Learning binder design against a UPF0758 MPN domain

The target is the MPN domain of a UPF0758 protein from Rhodobacter capsulatus.

Target sequence: VLSSWQALLDYCHTAMAHRPTEQFRVLFLDRKNLLIADEEQARGTVDHVPVYPREVVKRALELDASALILVHNHPSGDPTPSQADIAMTDQIRHAAEALGLVLHDHLVIGKGRELSFRAEGLL

Starting minibinder: GLSPEEERRVLRDAEELKRRARKMYKAFPKLGEEIERLIEEAEEEGVSVEILKGAVEFQKLLFERFGDNPRKLLKAYAMVLRMQLEEWRARR

In silico complex, binder last:
């Protein structure tokens, strides 16, 4: 019953918590909130190519998704979002809303900890 | 990055999509005004053809996906233009 959210958190931690660099993933969901795709965003060089909100929401349309969840890790282990994390999330949220998509949450994965934008009132 | 041939194709595609959007302005004049303002801003700021290419690819998908809903299509078209400007401004 509670296993789907917990299973999602466990999955995200397994996939990302001990990575040495930031990675950004998007979980694409259908209208029943079933996962239809989990895609790691390509980052350019390690020298800070930002995530492109346009490409995230374009991909959601290509997959015929109804909703998305953003997930990324902080290699430091501290899941506190940066100003850049907040700004990027806001850009994706506005774009998603314009297209009729729902941005359910943004999860920041630390070490043994995570932060939910929605739980923190950042969404 | 883009070759001169790629740049010409991107610019040609952008003009065709703009022309198609303009056919809908009579029914949605406020959206049309917003769209034209955004186009002018992008031209004045010199948005790169590389960024324009990404926007054009997205706009082609919008026409395919929302072709039966002109209001939603124009809203989404305007949103891509706003994102294009935001990407350009963040780069500077």
């Amino acid at each position: 019953v509670l296993s789907s959210w917990q299973a999602l958190l466990d999955y995200c931690h397994t996939a990302m918590a001990h990575r040495p660099t930031e990675q950004f993933r998007v979980l694409f969901l259908d209208r029943k909130n079933l996962l239809i795709a989990d895609e790691e965003q390509a980052r350019g060089t390690v020298d800070h190519v930002p995530v492109y909100p346009r490409e995230v929401v374009k991909r959601a349309l290509e997959l015929d998704a109804s909703a998305l969840i953003l997930v990324h890790n902080h290699p430091s282990g501290d899941p506190t979002p940066s100003q850049a994390d907040i700004a990027m999330t806001d850009q994706i949220r506005h774009a998603a809303e314009a297209l009729g998509l729902v941005l359910h949450d943004h999860l920041v994965i630390g070490k043994g900890r995570e932060l939910s934008f929605r739980a923190e009132g950042l969404l | 990055g883009l070759s001169p041939e790629e740049e010409r194709r991107v610019l040609r595609d952008a003009e065709e999509l703009k022309r198609r959007a303009r056919k809908m302005y009579k029914a949605f004049p406020k959206l049309g005004e917003e769209i034209e303002r955004l186009i002018e801003e992008a031209e004045e700021e010199g948005v790169s053809v590389e960024i324009l290419k990404g926007a054009v690819e997205f706009q082609k998908l919008l026409f395919e996906r929302f072709g039966d809903n002109p209001r939603k299509l124009l809203k989404a078209y305007a949103m891509v233009l706003r994102m294009q400007l935001e990407e350009w401004r963040a780069r500077r």

All structures and outcomes here are computed predictions, untested by experiment.

1. Q: Binder F58 lies against target R54, V57, K58, L61 and L99, while binder R65 bonds to target D64 and the backbone of target L61. Do F58->E and R65->V improve predicted binding, or are they a liability? A: A major liability. The mutant cannot be placed reliably, probably because charge enters a greasy patch while arginine's bonds vanish.

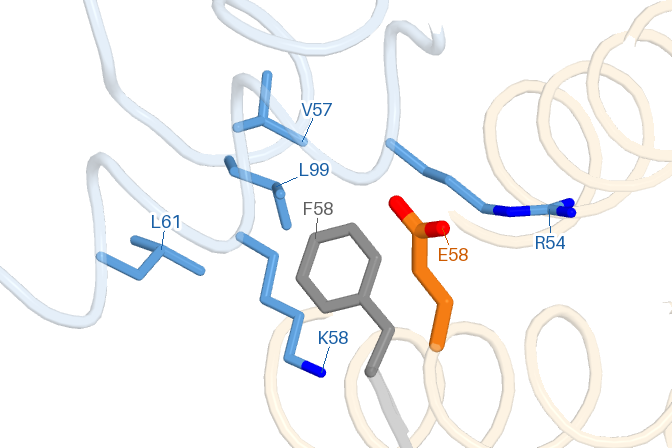
F58->E beside target R54, V57, K58, L61 and L99, with the old side chain gray, the new one orange and the target blue. The close-ups each come from a single predicted structure, whose polar contacts are dashed; the text counts only contacts that most of the models share.

2. Q: Binder E57 forms a salt bridge with target K58, and binder A76 grazes target L99. Are E57->K and A76->E a predicted gain, loss or wash? A: A large loss. Docking becomes uncertain; lysine may repel K58, and glutamate suits a leucine neighbor poorly.

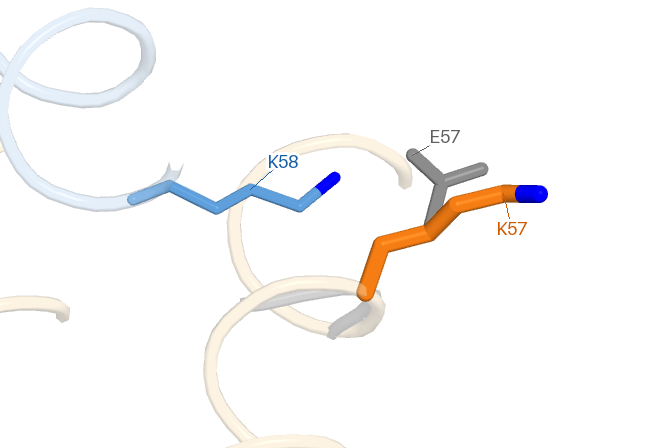
E57->K overlaid on the earlier pose, near target K58.

3. Q: Binder F58 and F66 both touch target L61 and L99. What do F58->Y and F66->M do to predicted affinity? A: Lower it sharply, leaving no dependable pose. An added hydroxyl or a lost ring could disturb this hydrophobic cluster.

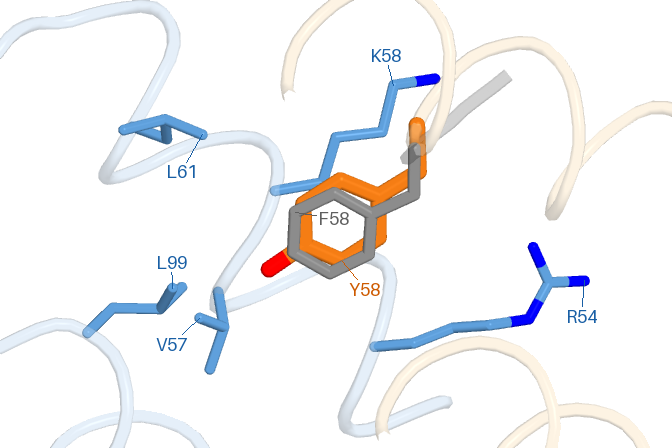
F58->Y beside target R54, V57, K58, L61 and L99.

4. Q: Binder E57 and F58 both meet target K58. How do E57->D and F58->Q change modelled binding? A: They erode it severely. No clear arrangement emerges, perhaps because aspartate has less reach and glutamine cannot replace the ring's nonpolar surface.

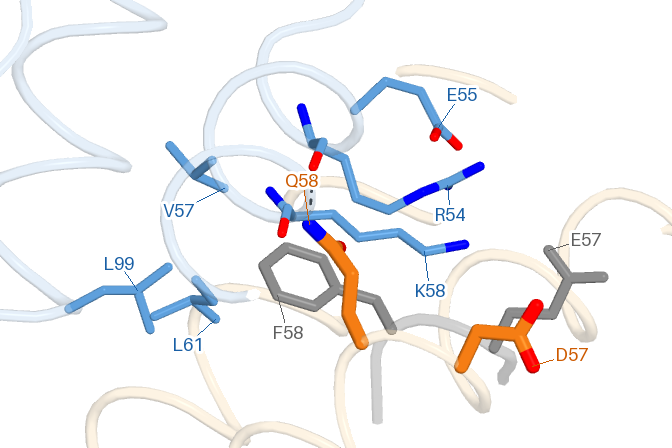
E57->D and F58->Q near target R54, V57, K58 and L61.

5. Q: Binder G54 and A76 only brush target R54 and L99, respectively. Do G54->S and A76->L weaken or strengthen predicted binding? A: Strengthen it, and this mutant becomes the parent sequence. Serine hydrogen-bonds to target R54 and E55, leucine nestles against target A98 and L99, and binder E87 and R91 pick up target Y52. Both mutations plausibly fill unused space with suitable chemistry.

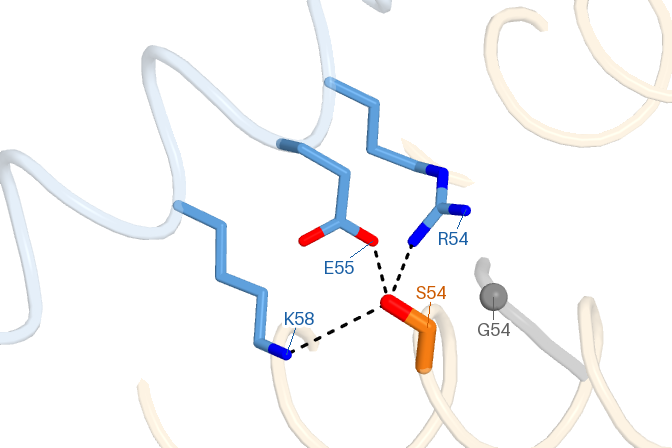
G54->S beside target R54, E55 and K58.

6. Q: Binder S54 bonds to target R54 and E55, and binder M83 rests on target P53, R54 and A95. Do S54->N and M83->V help predicted binding, or are they a liability? A: A serious liability. Placement is unreliable; asparagine may crowd serine's spot, and valine lacks methionine's reach.

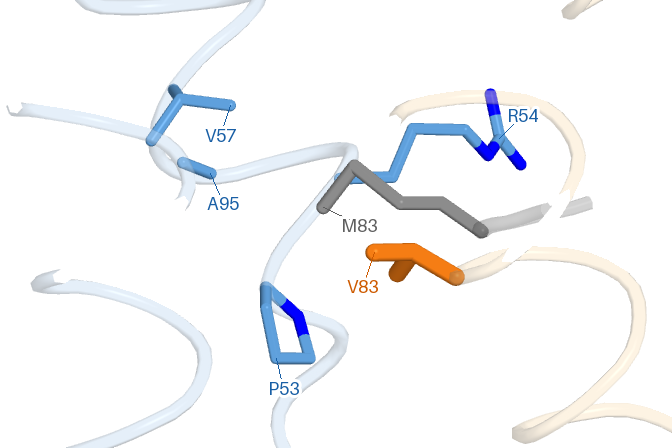
M83->V overlaid on the earlier pose, near target P53, R54 and A95.

7. Q: Binder S54 hydrogen-bonds to target R54 and E55, while binder L76 covers target A98 and L99. Predicted gain, loss or wash for S54->D with L76->A? A: A loss. Aspartate forms salt bridges with target R54 and K58, but alanine only skims L99, and binder R91 releases target Y52. The new charge pairs apparently cannot offset the lost packing and hydrogen bonds.

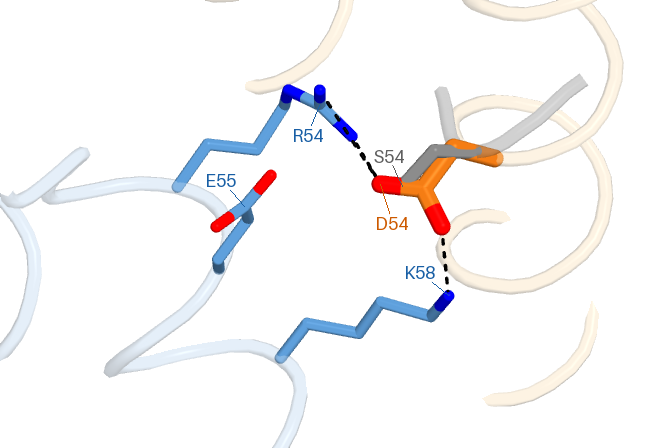
S54->D beside target R54, E55 and K58.

8. Q: Binder L61 contacts target L61 and E62; binder M83 contacts target P53, R54 and A95. What do L61->V and M83->Y do to expected affinity? A: Lower it greatly. The partners find no convincing fit, possibly because valine is too short or tyrosine too bulky and rigid.

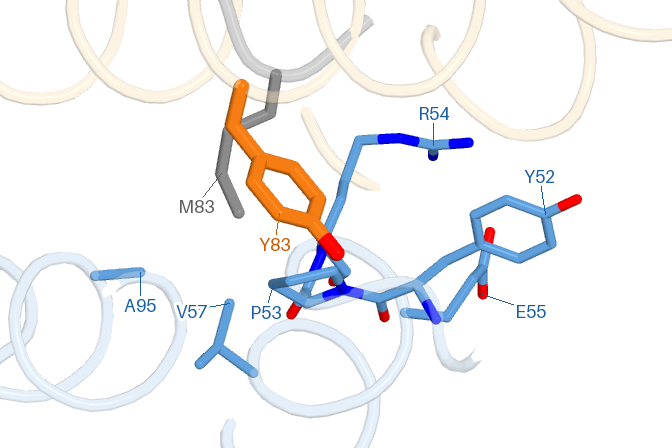
M83->Y overlaid on the earlier pose, near target Y52, P53, R54 and A95.

9. Q: Binder S54 bonds to target R54 and E55, and binder R65 to target L61 and D64. How do S54->K and R65->Y change predicted binding? A: They erode it badly, and the pose is uncertain. Lysine probably faces repulsion from target R54 and K58, while tyrosine cannot form the salt bridge.

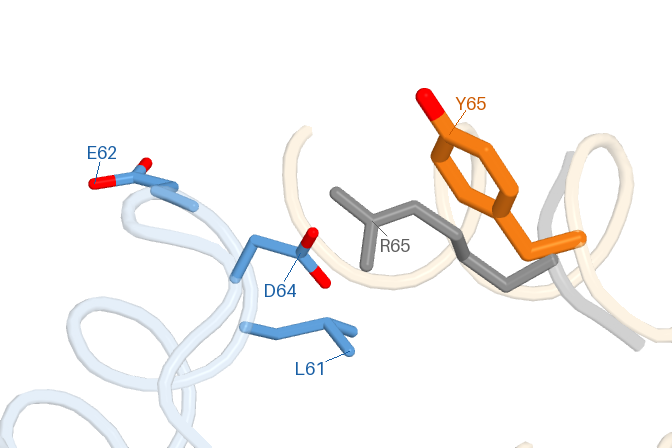
R65->Y overlaid on the earlier pose, near target L61, E62 and D64.

10. Q: Binder L62 skims target L61 and L99; binder E87 leans on target Y52 and pairs with target R54. Do L62->E and E87->Q weaken or strengthen modelled binding? A: Weaken it greatly. No trustworthy complex forms, perhaps because charge appears beside leucines and disappears beside arginine.

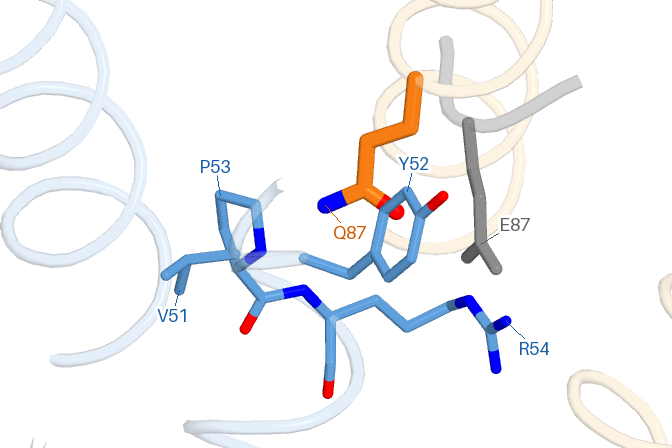
E87->Q overlaid on the earlier pose, near target Y52 and R54.

11. Q: Binder M24, on helix 1, and V49, on helix 3, make no lasting target contact. Do M24->Y and V49->E improve predicted binding, or are they a liability? A: They improve it, giving a new parent sequence. Neither new residue steadily touches the target, and binder L61 and R65 lose some packing, so the contacts do not explain the gain.

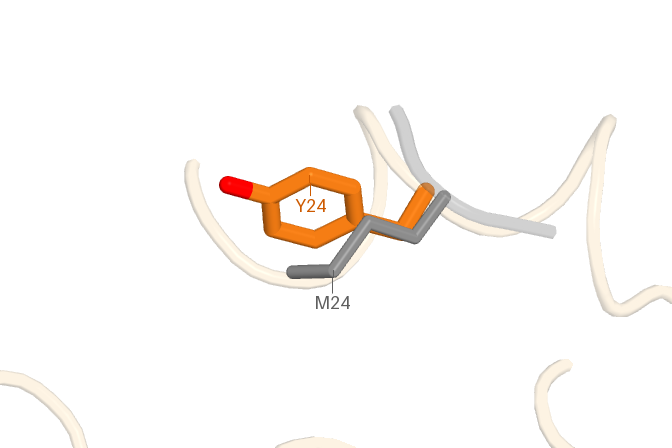
M24->Y, with no target residue close enough to draw.

12. Q: Binder F58 and M83 both press on target R54 and nearby nonpolar residues. Are F58->Y and M83->W a predicted gain, loss or wash? A: A large loss. Both new residues hydrogen-bond to the target, yet they lose packing on target V57 and P53, respectively, and binder S54, R65 and L76 each lose a contact. The extra bulk likely unsettles the fit.

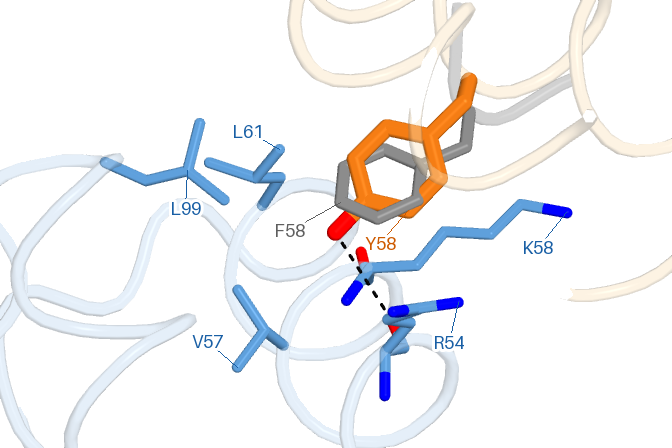
F58->Y beside target R54, V57, K58, L61 and L99.

13. Q: Binder L62 lightly touches target L61 and L99, and binder E87 engages target Y52 and R54. What do L62->I and E87->A do to computed affinity? A: Lower it steeply, without a settled pose. Losing the salt bridge is a likely cause, though isoleucine's branching may also matter.

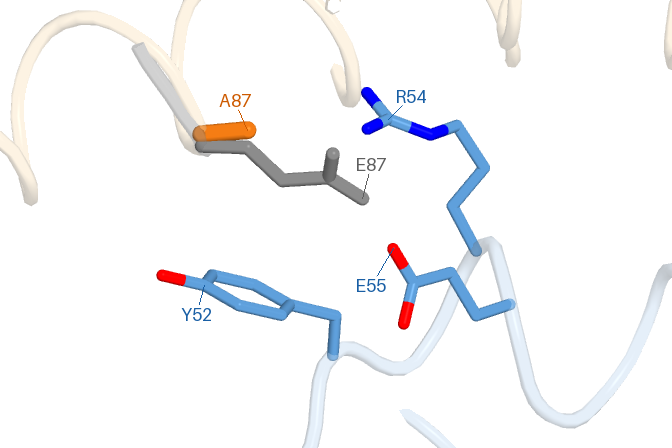
E87->A beside target Y52, R54 and E55.

14. Q: Binder Q84 grazes target R54, which binder E87 holds by a salt bridge. How do Q84->M and E87->M change predicted binding? A: They erode it heavily. Docking is doubtful, plausibly because neither methionine can balance the arginine's charge.

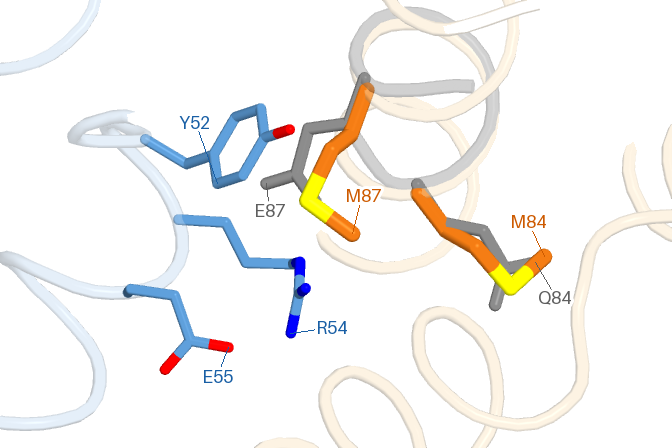
Q84->M and E87->M overlaid on the earlier pose, near target Y52, R54 and E55.

15. Q: Binder L62 brushes target L61 and L99, and binder V80 brushes target R54. Do L62->K and V80->I weaken or strengthen expected binding? A: Weaken it drastically, leaving placement unclear. Such light contacts explain little, though either mutation could disturb the binder's own packing.

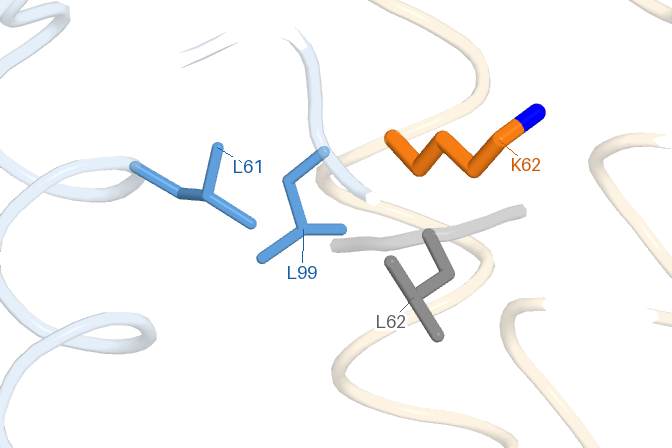
L62->K beside target L61 and L99.

16. Q: Binder R65 bonds to target L61 and D64, while binder M83 spans target P53, R54 and A95. Do R65->S and M83->L help predicted binding, or are they a liability? A: A liability. Serine only grazes target L61, and leucine keeps just R54. Both seem too short to preserve the old contacts.

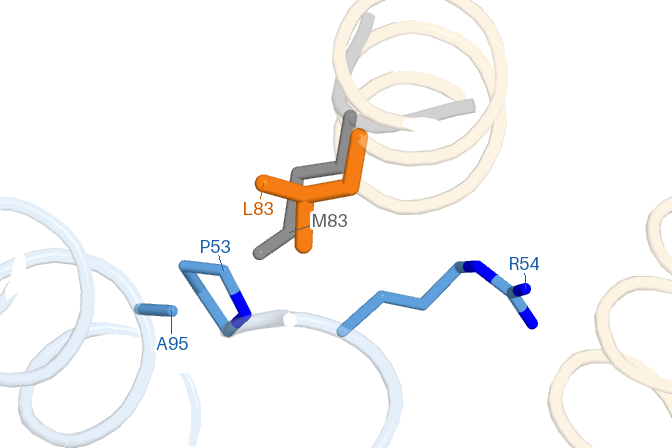
M83->L beside target P53, R54 and A95.

17. Q: Binder F58 sits among target R54, V57, K58, L61 and L99; binder E87 pairs with R54. Predicted gain, loss or wash for F58->D with E87->D? A: A large loss, with no credible pose. Aspartate probably cannot supply the ring's packing or match glutamate's reach.

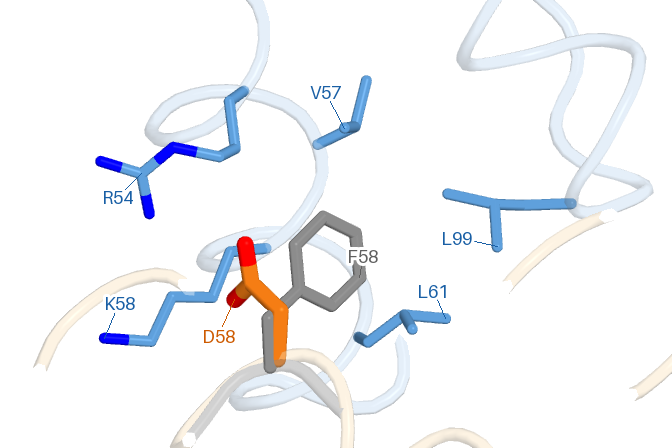
F58->D overlaid on the earlier pose, near target R54, V57, K58, L61 and L99.

18. Q: Binder F58 fills that same patch, while binder L61 now only skims target K58, L61 and E62. What do F58->W and L61->Y do to modelled affinity? A: Lower it sharply. The orientation is unresolved, perhaps because larger rings crowd neighboring turns of helix 3.

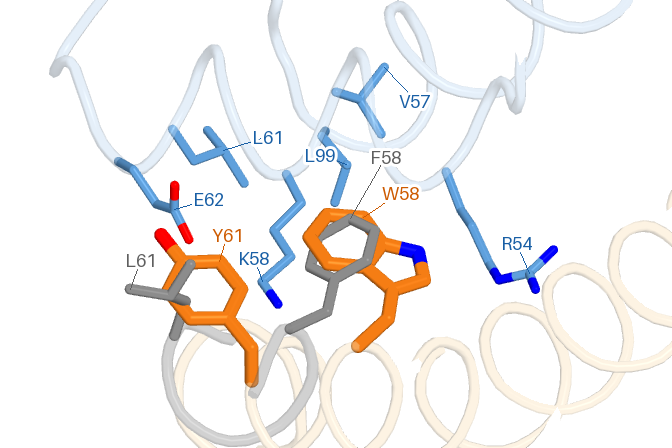
F58->W and L61->Y near target V57, K58, L61, E62 and L99.

19. Q: Binder A55 and Q84 each lightly touch target R54. How do A55->S and Q84->A change predicted binding? A: They boost it, and the mutant becomes the parent sequence. Serine hydrogen-bonds to R54 and alanine still grazes it, although binder R91 loses its hydrogen bond to target Y52. The added hydroxyl may help, but neither mutation is tested alone.

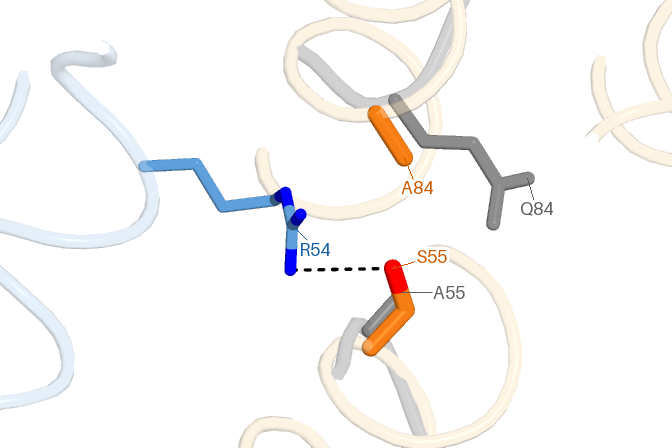
A55->S and Q84->A beside target R54.

The best design carries M24->Y, V49->E, G54->S, A55->S, A76->L and Q84->A. It is predicted to bind far better than the start, with a confidently modelled interface.

Final sequence: GLSPEEERRVLRDAEELKRRARKYYKAFPKLGEEIERLIEEAEEEGVSEEILKSSVEFQKLLFERFGDNPRKLLKLYAMVLRMALEEWRARR

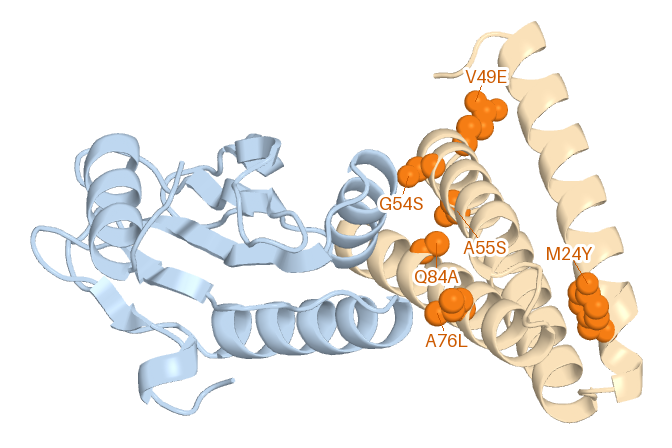
The final complex, with the target pale blue, the binder pale orange and changed side chains as orange spheres.

What does this target want? Because mutations come in pairs, individual preferences are inferences. The predictions favor a closely fitted nonpolar center on binder helices 3 and 4. F58 covers target V57, L61, L99 and the stems of R54 and K58, supported by binder L61 and F66. Binder L76 and M79 cover target A98 and L99, and flexible M83 reaches target P53, R54 and A95.

Around this center, they favor long, complementary charges: binder E57 for target K58, R65 for target D64, and E87 for target R54. Small hydroxyl side chains at binder 54 and 55 add hydrogen bonds to target R54, while binder E87 and R91 rest on target Y52.

The predictions argue against replacing binder F58, even with another aromatic, exchanging M83 for shorter or bulkier residues, changing L62 despite its light contact, or shortening, neutralizing or reversing the salt-bridging side chains.